# Shaping an antibody against the terminase small subunit

Target, the terminase small subunit from Caudoviricetes: MARRSNLQIYIDNVAIAAKRKLTAAEKAKLVKAYNAGDGRVSADTASEIIHKGKPSVGQRAAYDDLNKQAQKQSSEELVDSRSTLYGTFCGRADLTVDLMERLQKHPKWPAIPSWGKWALTMLVEKIGRIVEGDPSYDDNWKDIGGYAELARRNSVGEKA

Starting antibody Fv, with heavy and light chains each numbered sequentially: VH: QVQLQESGPGLVKPSQTLSLSCTVSGGSYNRIFIRWSWIRQYPGKGLEWIGYIRVSGKTKYNPSLKSRITISQHTSENQFSLKLNSVTVADTAVYYCARMDLFPLSPWAFDIWGQGTMVTVSS VL: QSVLTQPPSASGSPGQSVTISCTGTSSDIGSFYYFSWYQHHPGKAPKLIISENSKRPSGVPDRFSGSKSGNTASLTVSGLQAEDEAEYYCSSLDDDYVQVFGGGTKLTVL

Every structure and outcome here is a computed prediction, and none has been confirmed by experiment.

## The CDR1 loops and heavy CDR2

Problem: Is predicted binding up, down or flat after light p.Tyr33Phe?

Solution: Flat. The tyrosine in light CDR1 rests against target Pro107, while phenylalanine, lacking the hydroxyl, rests against target Lys105. One packing contact seems to replace another of similar worth. The starting antibody remains the working design.

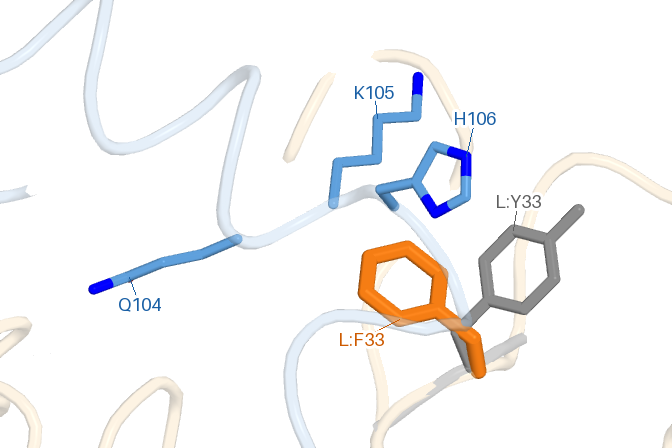
Light p.Tyr33Phe near target Gln104, Lys105 and His106 (blue), with the old side chain gray, the new one orange and the old binder overlaid on the new pose. Dashes in these pictures mark polar contacts in a single prediction; a bond that most other predictions lack is treated as absent in the text.

Problem: Does heavy p.Phe33Tyr make the modelled association less stable?

Solution: No, predicted stability is about the same. Either ring in heavy CDR1 lies against target Thr96, Val97 and Met100. Tyrosine adds a hydrogen bond to target Glu125, and heavy Ile32 and Val55 reach target Phe89. The cost of taking polar groups out of water may cancel these gains. Phenylalanine stays.

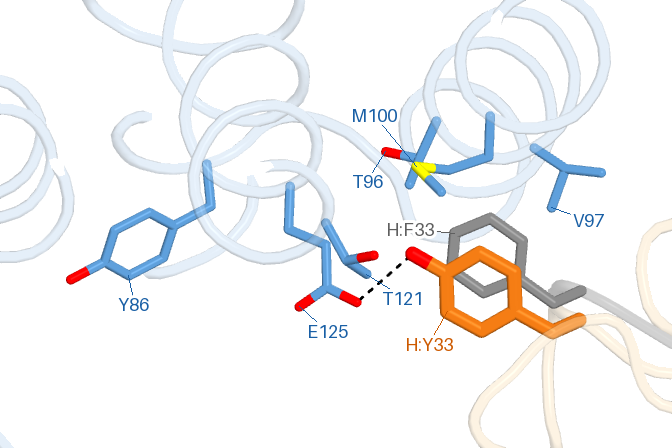
Heavy p.Phe33Tyr among target Thr96, Val97, Met100 and Glu125.

Problem: Would you keep the heavy p.Ser56Ala variant or drop it?

Solution: Drop it; predicted binding suffers. This heavy CDR2 serine hydrogen-bonds to target Asp94, and alanine has no hydroxyl to offer. That loss is a plausible cause, though the variant's pose is too uncertain to confirm it.

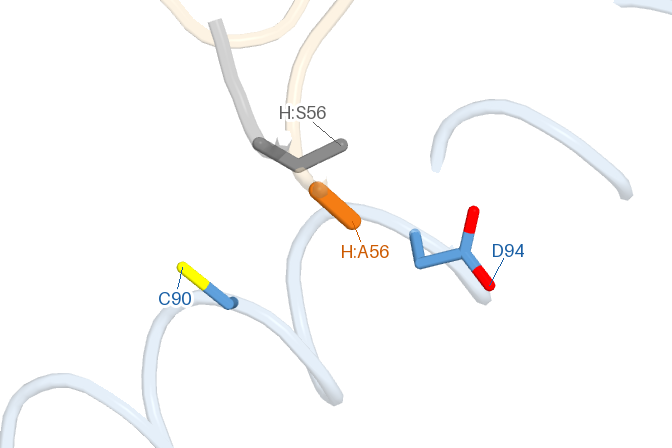
Heavy p.Ser56Ala beside target Cys90 and Asp94.

Problem: Does heavy p.Arg31Ala/p.Arg54Lys enhance predicted binding?

Solution: No, it sharply reduces it. Heavy Arg31 has no consistent partner, whereas heavy Arg54, in CDR2, forms salt bridges with target Asp94, Asp98 and Glu101 and leans on target Val97. Lysine keeps the charge but lacks arginine's broad hydrogen-bonding head. Suspicion falls on position 54, but the mutations come together and the variant cannot be placed reliably.

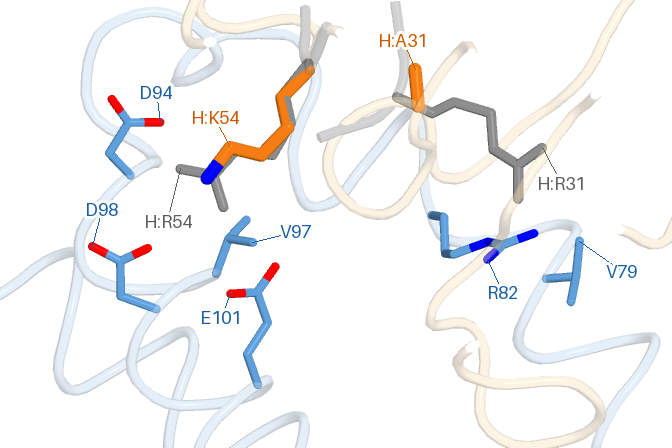
Heavy p.Arg31Ala/p.Arg54Lys overlaid on the earlier pose, with target Val79, Arg82, Asp94, Asp98 and Glu101.

Problem: Judge the heavy p.Phe33Leu variant: does computed binding drop?

Solution: Yes, it drops. Leucine still touches target Val97 and Met100 but gives up target Thr96, which heavy Ile32 picks up. Heavy Leu102 also loses its packing against target Glu101. Being hydrophobic is apparently not enough here, and a broad ring probably covers this stretch of helix better.

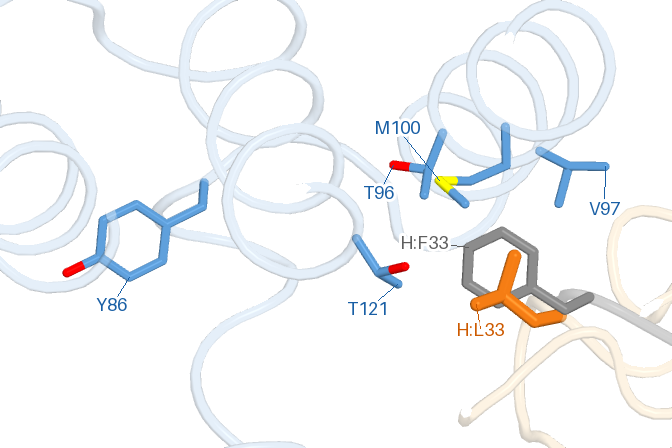
Heavy p.Phe33Leu with target Thr96, Val97 and Met100.

Problem: Is heavy p.Arg54Phe predicted to be a stronger binder than the working design, or a weaker one?

Solution: A weaker one. Phenylalanine preserves the contact with target Val97 but cannot form salt bridges to target Asp94, Asp98 and Glu101. The antibody shifts, bringing heavy Ile32 and Val55 onto target Phe89 and taking heavy Phe33 off target Val97. The new packing seems a poor substitute for a positive charge facing an acidic patch.

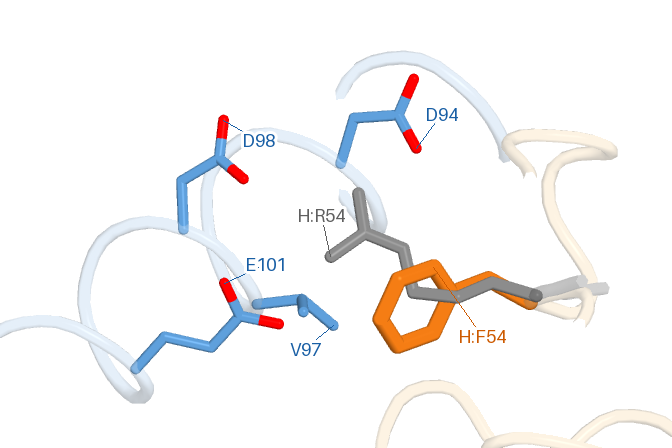
Heavy p.Arg54Phe facing target Asp94, Val97, Asp98 and Glu101.

## The light-chain loops

Problem: Up, down or flat: where does predicted binding go after light p.Tyr33Phe/p.Tyr34Val?

Solution: Up, and this becomes the working design. Light Tyr34 lies against target Gln104, Lys105 and Pro110 and hydrogen-bonds to the Gln104 backbone; valine keeps only Pro110. The pose changes, and light position 33 goes from touching target Pro107 to spanning target Lys105, Pro107 and Pro110. Perhaps a smaller neighbor lets the ring settle. Phenylalanine alone made no difference, but valine is untested alone, so the credit belongs to the pair.

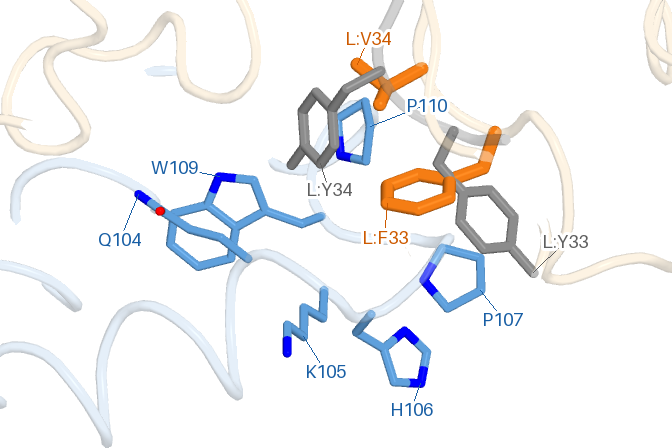
Light p.Tyr33Phe/p.Tyr34Val beside target Gln104, Lys105, Pro107 and Pro110.

Problem: Does light p.Tyr97Trp make the modelled association less stable?

Solution: Yes, it is predicted to be less stable. Both tyrosine and tryptophan at this light CDR3 position lie against target Lys105, so the contacts do not explain the loss.

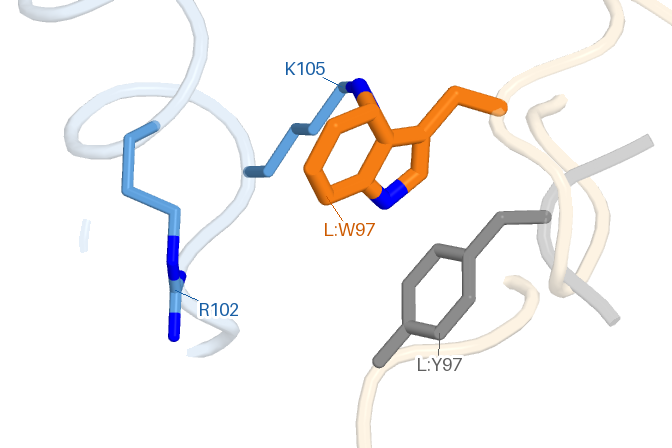
Light p.Tyr97Trp near target Arg102 and Lys105.

Problem: Would you keep or drop light p.Phe33Met/p.Glu52Trp?

Solution: Drop it; predicted binding suffers badly. Light Glu52, in CDR2, touches target Pro110 and forms a salt bridge with target Lys117. Tryptophan removes that charge and adds bulk, while methionine replaces the ring spanning target Lys105, Pro107 and Pro110. Either could hurt, and the variant yields no trustworthy pose to examine.

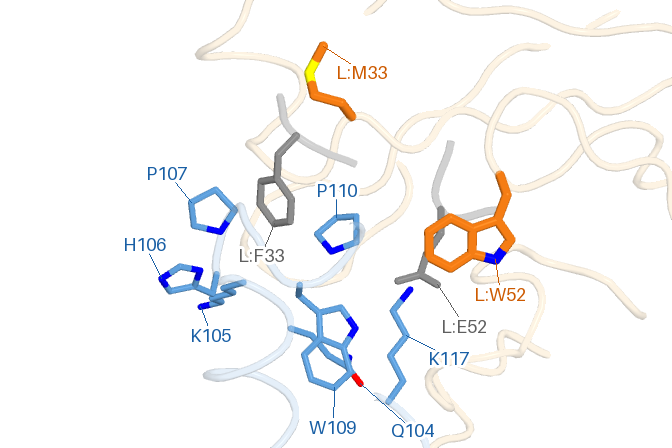
Light p.Phe33Met/p.Glu52Trp with target Lys105, Pro107, Pro110 and Lys117.

Problem: Does the light p.Tyr97Ser variant enhance computed binding?

Solution: No, it reduces it. Serine hydrogen-bonds to target Lys105 where tyrosine packed against it. Since tryptophan also fares worse, the site may prefer a ring of about tyrosine's size.

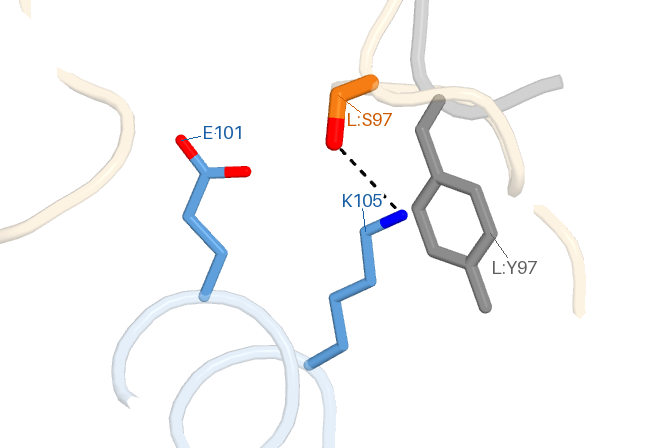
Light p.Tyr97Ser near target Glu101 and Lys105, with the old binder overlaid on the new pose.

Problem: Judge light p.Leu93Ala: does predicted binding drop?

Solution: No, it climbs, and the mutation joins the working design. At this stage neither leucine nor alanine at this light CDR3 position makes lasting contact with the target. Elsewhere, heavy Trp108 gains a hydrogen bond to target Gln104, and light Asp95 settles against target Lys105. The effect looks indirect, as though less bulk lets nearby loops fit better.

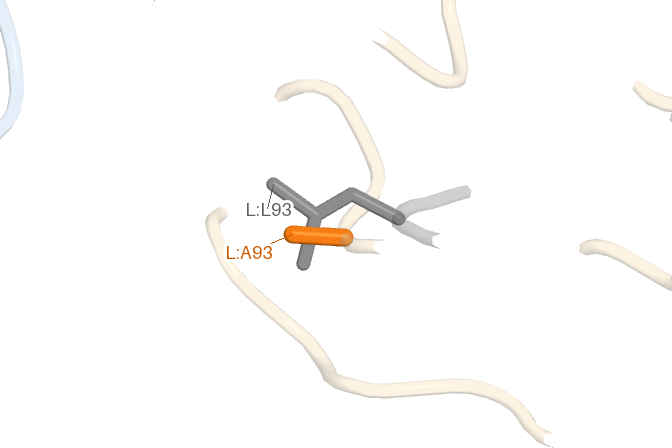
Light p.Leu93Ala, with the old binder overlaid on the new pose and no target residue near enough to draw.

## The CDR1 loops of both chains

Problem: Which better describes heavy p.Phe33Ile: a stronger predicted binder than the working design, or a weaker one?

Solution: A far weaker one. Phenylalanine now covers target Thr96, Val97, Met100 and Thr121, whereas isoleucine only grazes Val97. The antibody moves, and heavy Ile32 leaves target Tyr86. With leucine also worse and tyrosine tolerated, the likely requirement is a flat aromatic ring.

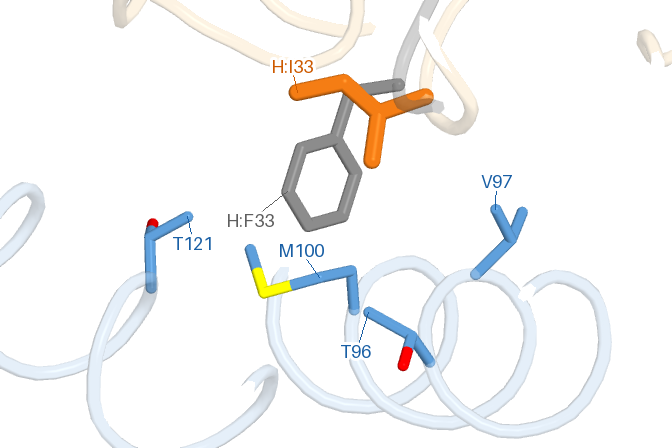
Heavy p.Phe33Ile with target Thr96, Val97, Met100 and Thr121.

Problem: Is computed binding up, down or flat after light p.Phe33Tyr?

Solution: Down. Phenylalanine now sits against target Gln104 and Lys105, while tyrosine returns to target Pro107. Among other rearrangements, light Asp95 loses its backbone hydrogen bond to target Lys105. The two rings were interchangeable at the start, so the preference for phenylalanine seems to depend on the other mutations carried forward.

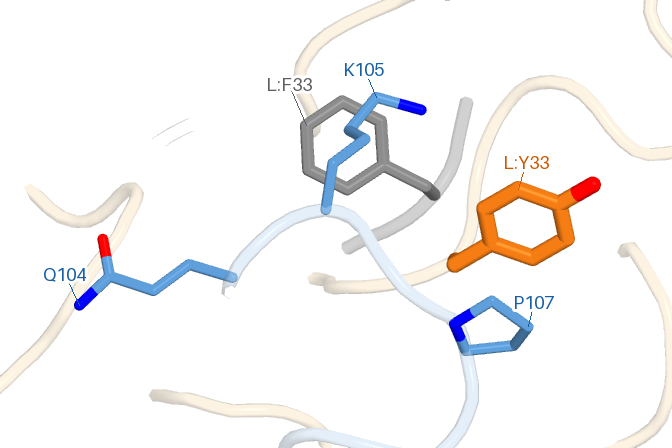
Light p.Phe33Tyr beside target Gln104, Lys105 and Pro107.

Problem: Does heavy p.Arg35His make the modelled association less stable?

Solution: No, it is predicted to be more stable, and histidine enters the working design. At this heavy CDR1 position, a salt bridge to target Glu101 becomes a hydrogen bond. As the pose adjusts, heavy Ile32 trades target Tyr86 for Phe89, heavy Pro104 meets target Trp118, and heavy Pro107 meets target Gln104, though heavy Ser56 and Trp108 lose some packing. Heavy Arg54 already pairs with Glu101, so a compact polar residue may serve better here than another long, charged one.

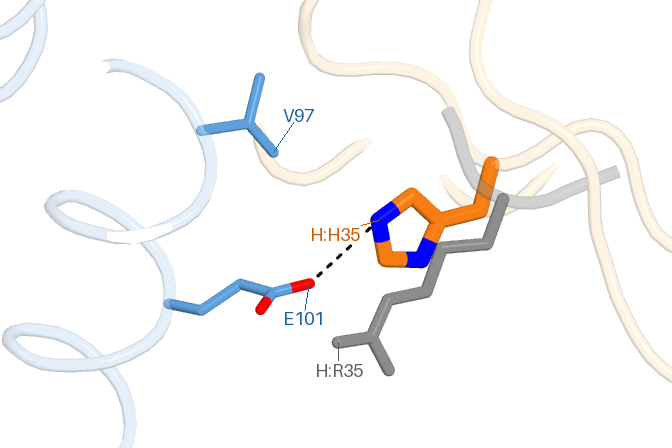
Heavy p.Arg35His near target Val97 and Glu101.

## Heavy CDR2, heavy CDR3 and light CDR1

Problem: Would you keep the heavy p.Arg54Tyr variant or drop it?

Solution: Drop it; predicted binding falls steeply. Tyrosine touches target Val97 and hydrogen-bonds to target Glu101, but the salt bridges to target Asp94, Asp98 and Glu101 vanish. Heavy Lys58 also stops packing against Asp94. As with phenylalanine, a neutral ring appears unable to satisfy these clustered acids.

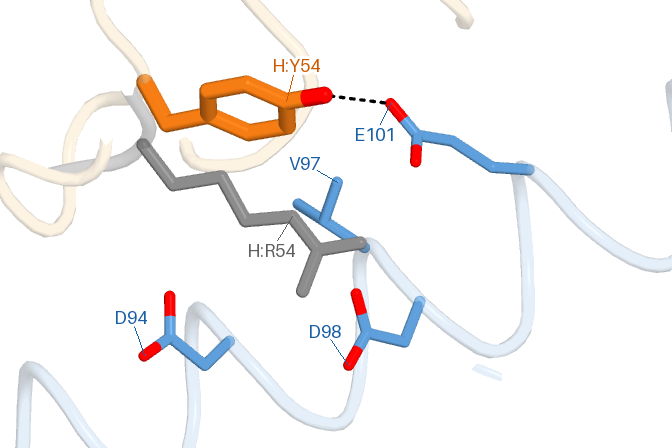
Heavy p.Arg54Tyr facing target Asp94, Val97, Asp98 and Glu101.

Problem: Does heavy p.Phe103Trp/light p.Phe33Arg enhance predicted binding?

Solution: No, it greatly reduces it. Heavy Phe103, in CDR3, nestles among target Val79, Trp118, Thr121 and Met122; in the altered pose, tryptophan retains only Thr121 and Met122. At light position 33, arginine leaves target Gln104 and Lys105 for Pro107. An oversized ring or a positive charge near Lys105 could be responsible, but this variant cannot separate them.

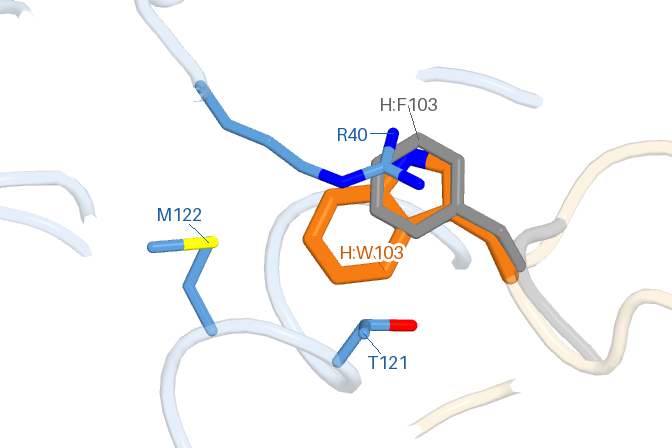
Heavy p.Phe103Trp near target Arg40, Thr121 and Met122, with the old binder overlaid on the new pose.

## The whole interface

The best design carries heavy p.Arg35His and light p.Tyr33Phe/p.Tyr34Val/p.Leu93Ala. It is predicted to bind far better than the starting antibody, and its interface is modelled with confidence.

Its sequence: VH: QVQLQESGPGLVKPSQTLSLSCTVSGGSYNRIFIHWSWIRQYPGKGLEWIGYIRVSGKTKYNPSLKSRITISQHTSENQFSLKLNSVTVADTAVYYCARMDLFPLSPWAFDIWGQGTMVTVSS VL: QSVLTQPPSASGSPGQSVTISCTGTSSDIGSFFVFSWYQHHPGKAPKLIISENSKRPSGVPDRFSGSKSGNTASLTVSGLQAEDEAEYYCSSADDDYVQVFGGGTKLTVL

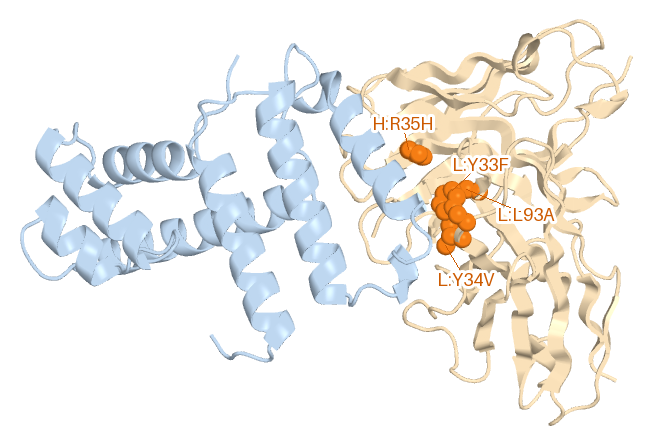
The final complex, with the target pale blue, the binder pale orange and side chains that differ from the start as orange spheres.

What does this target want? At the acidic helix face formed by target Asp94, Asp98 and Glu101, the predictions favor arginine at heavy 54, a hydrogen-bonding serine at heavy 56 and histidine over arginine at heavy 35. Beside it, target Thr96, Val97 and Met100 suit an aromatic ring at heavy 33, either phenylalanine or tyrosine.

Around target Gln104 and Lys105, the predictions favor phenylalanine at light 33 together with valine at light 34, tyrosine at light 97, and a small alanine at light 93, just off the contact surface. Heavy Phe103 against target Trp118 and Met122, and light Glu52 opposite target Lys117, also look worth preserving, although neither was changed alone.

The predictions argue against neutral rings at heavy 54, branched aliphatic side chains at heavy 33, removing the hydroxyl at heavy 56, and either tryptophan or serine at light 97.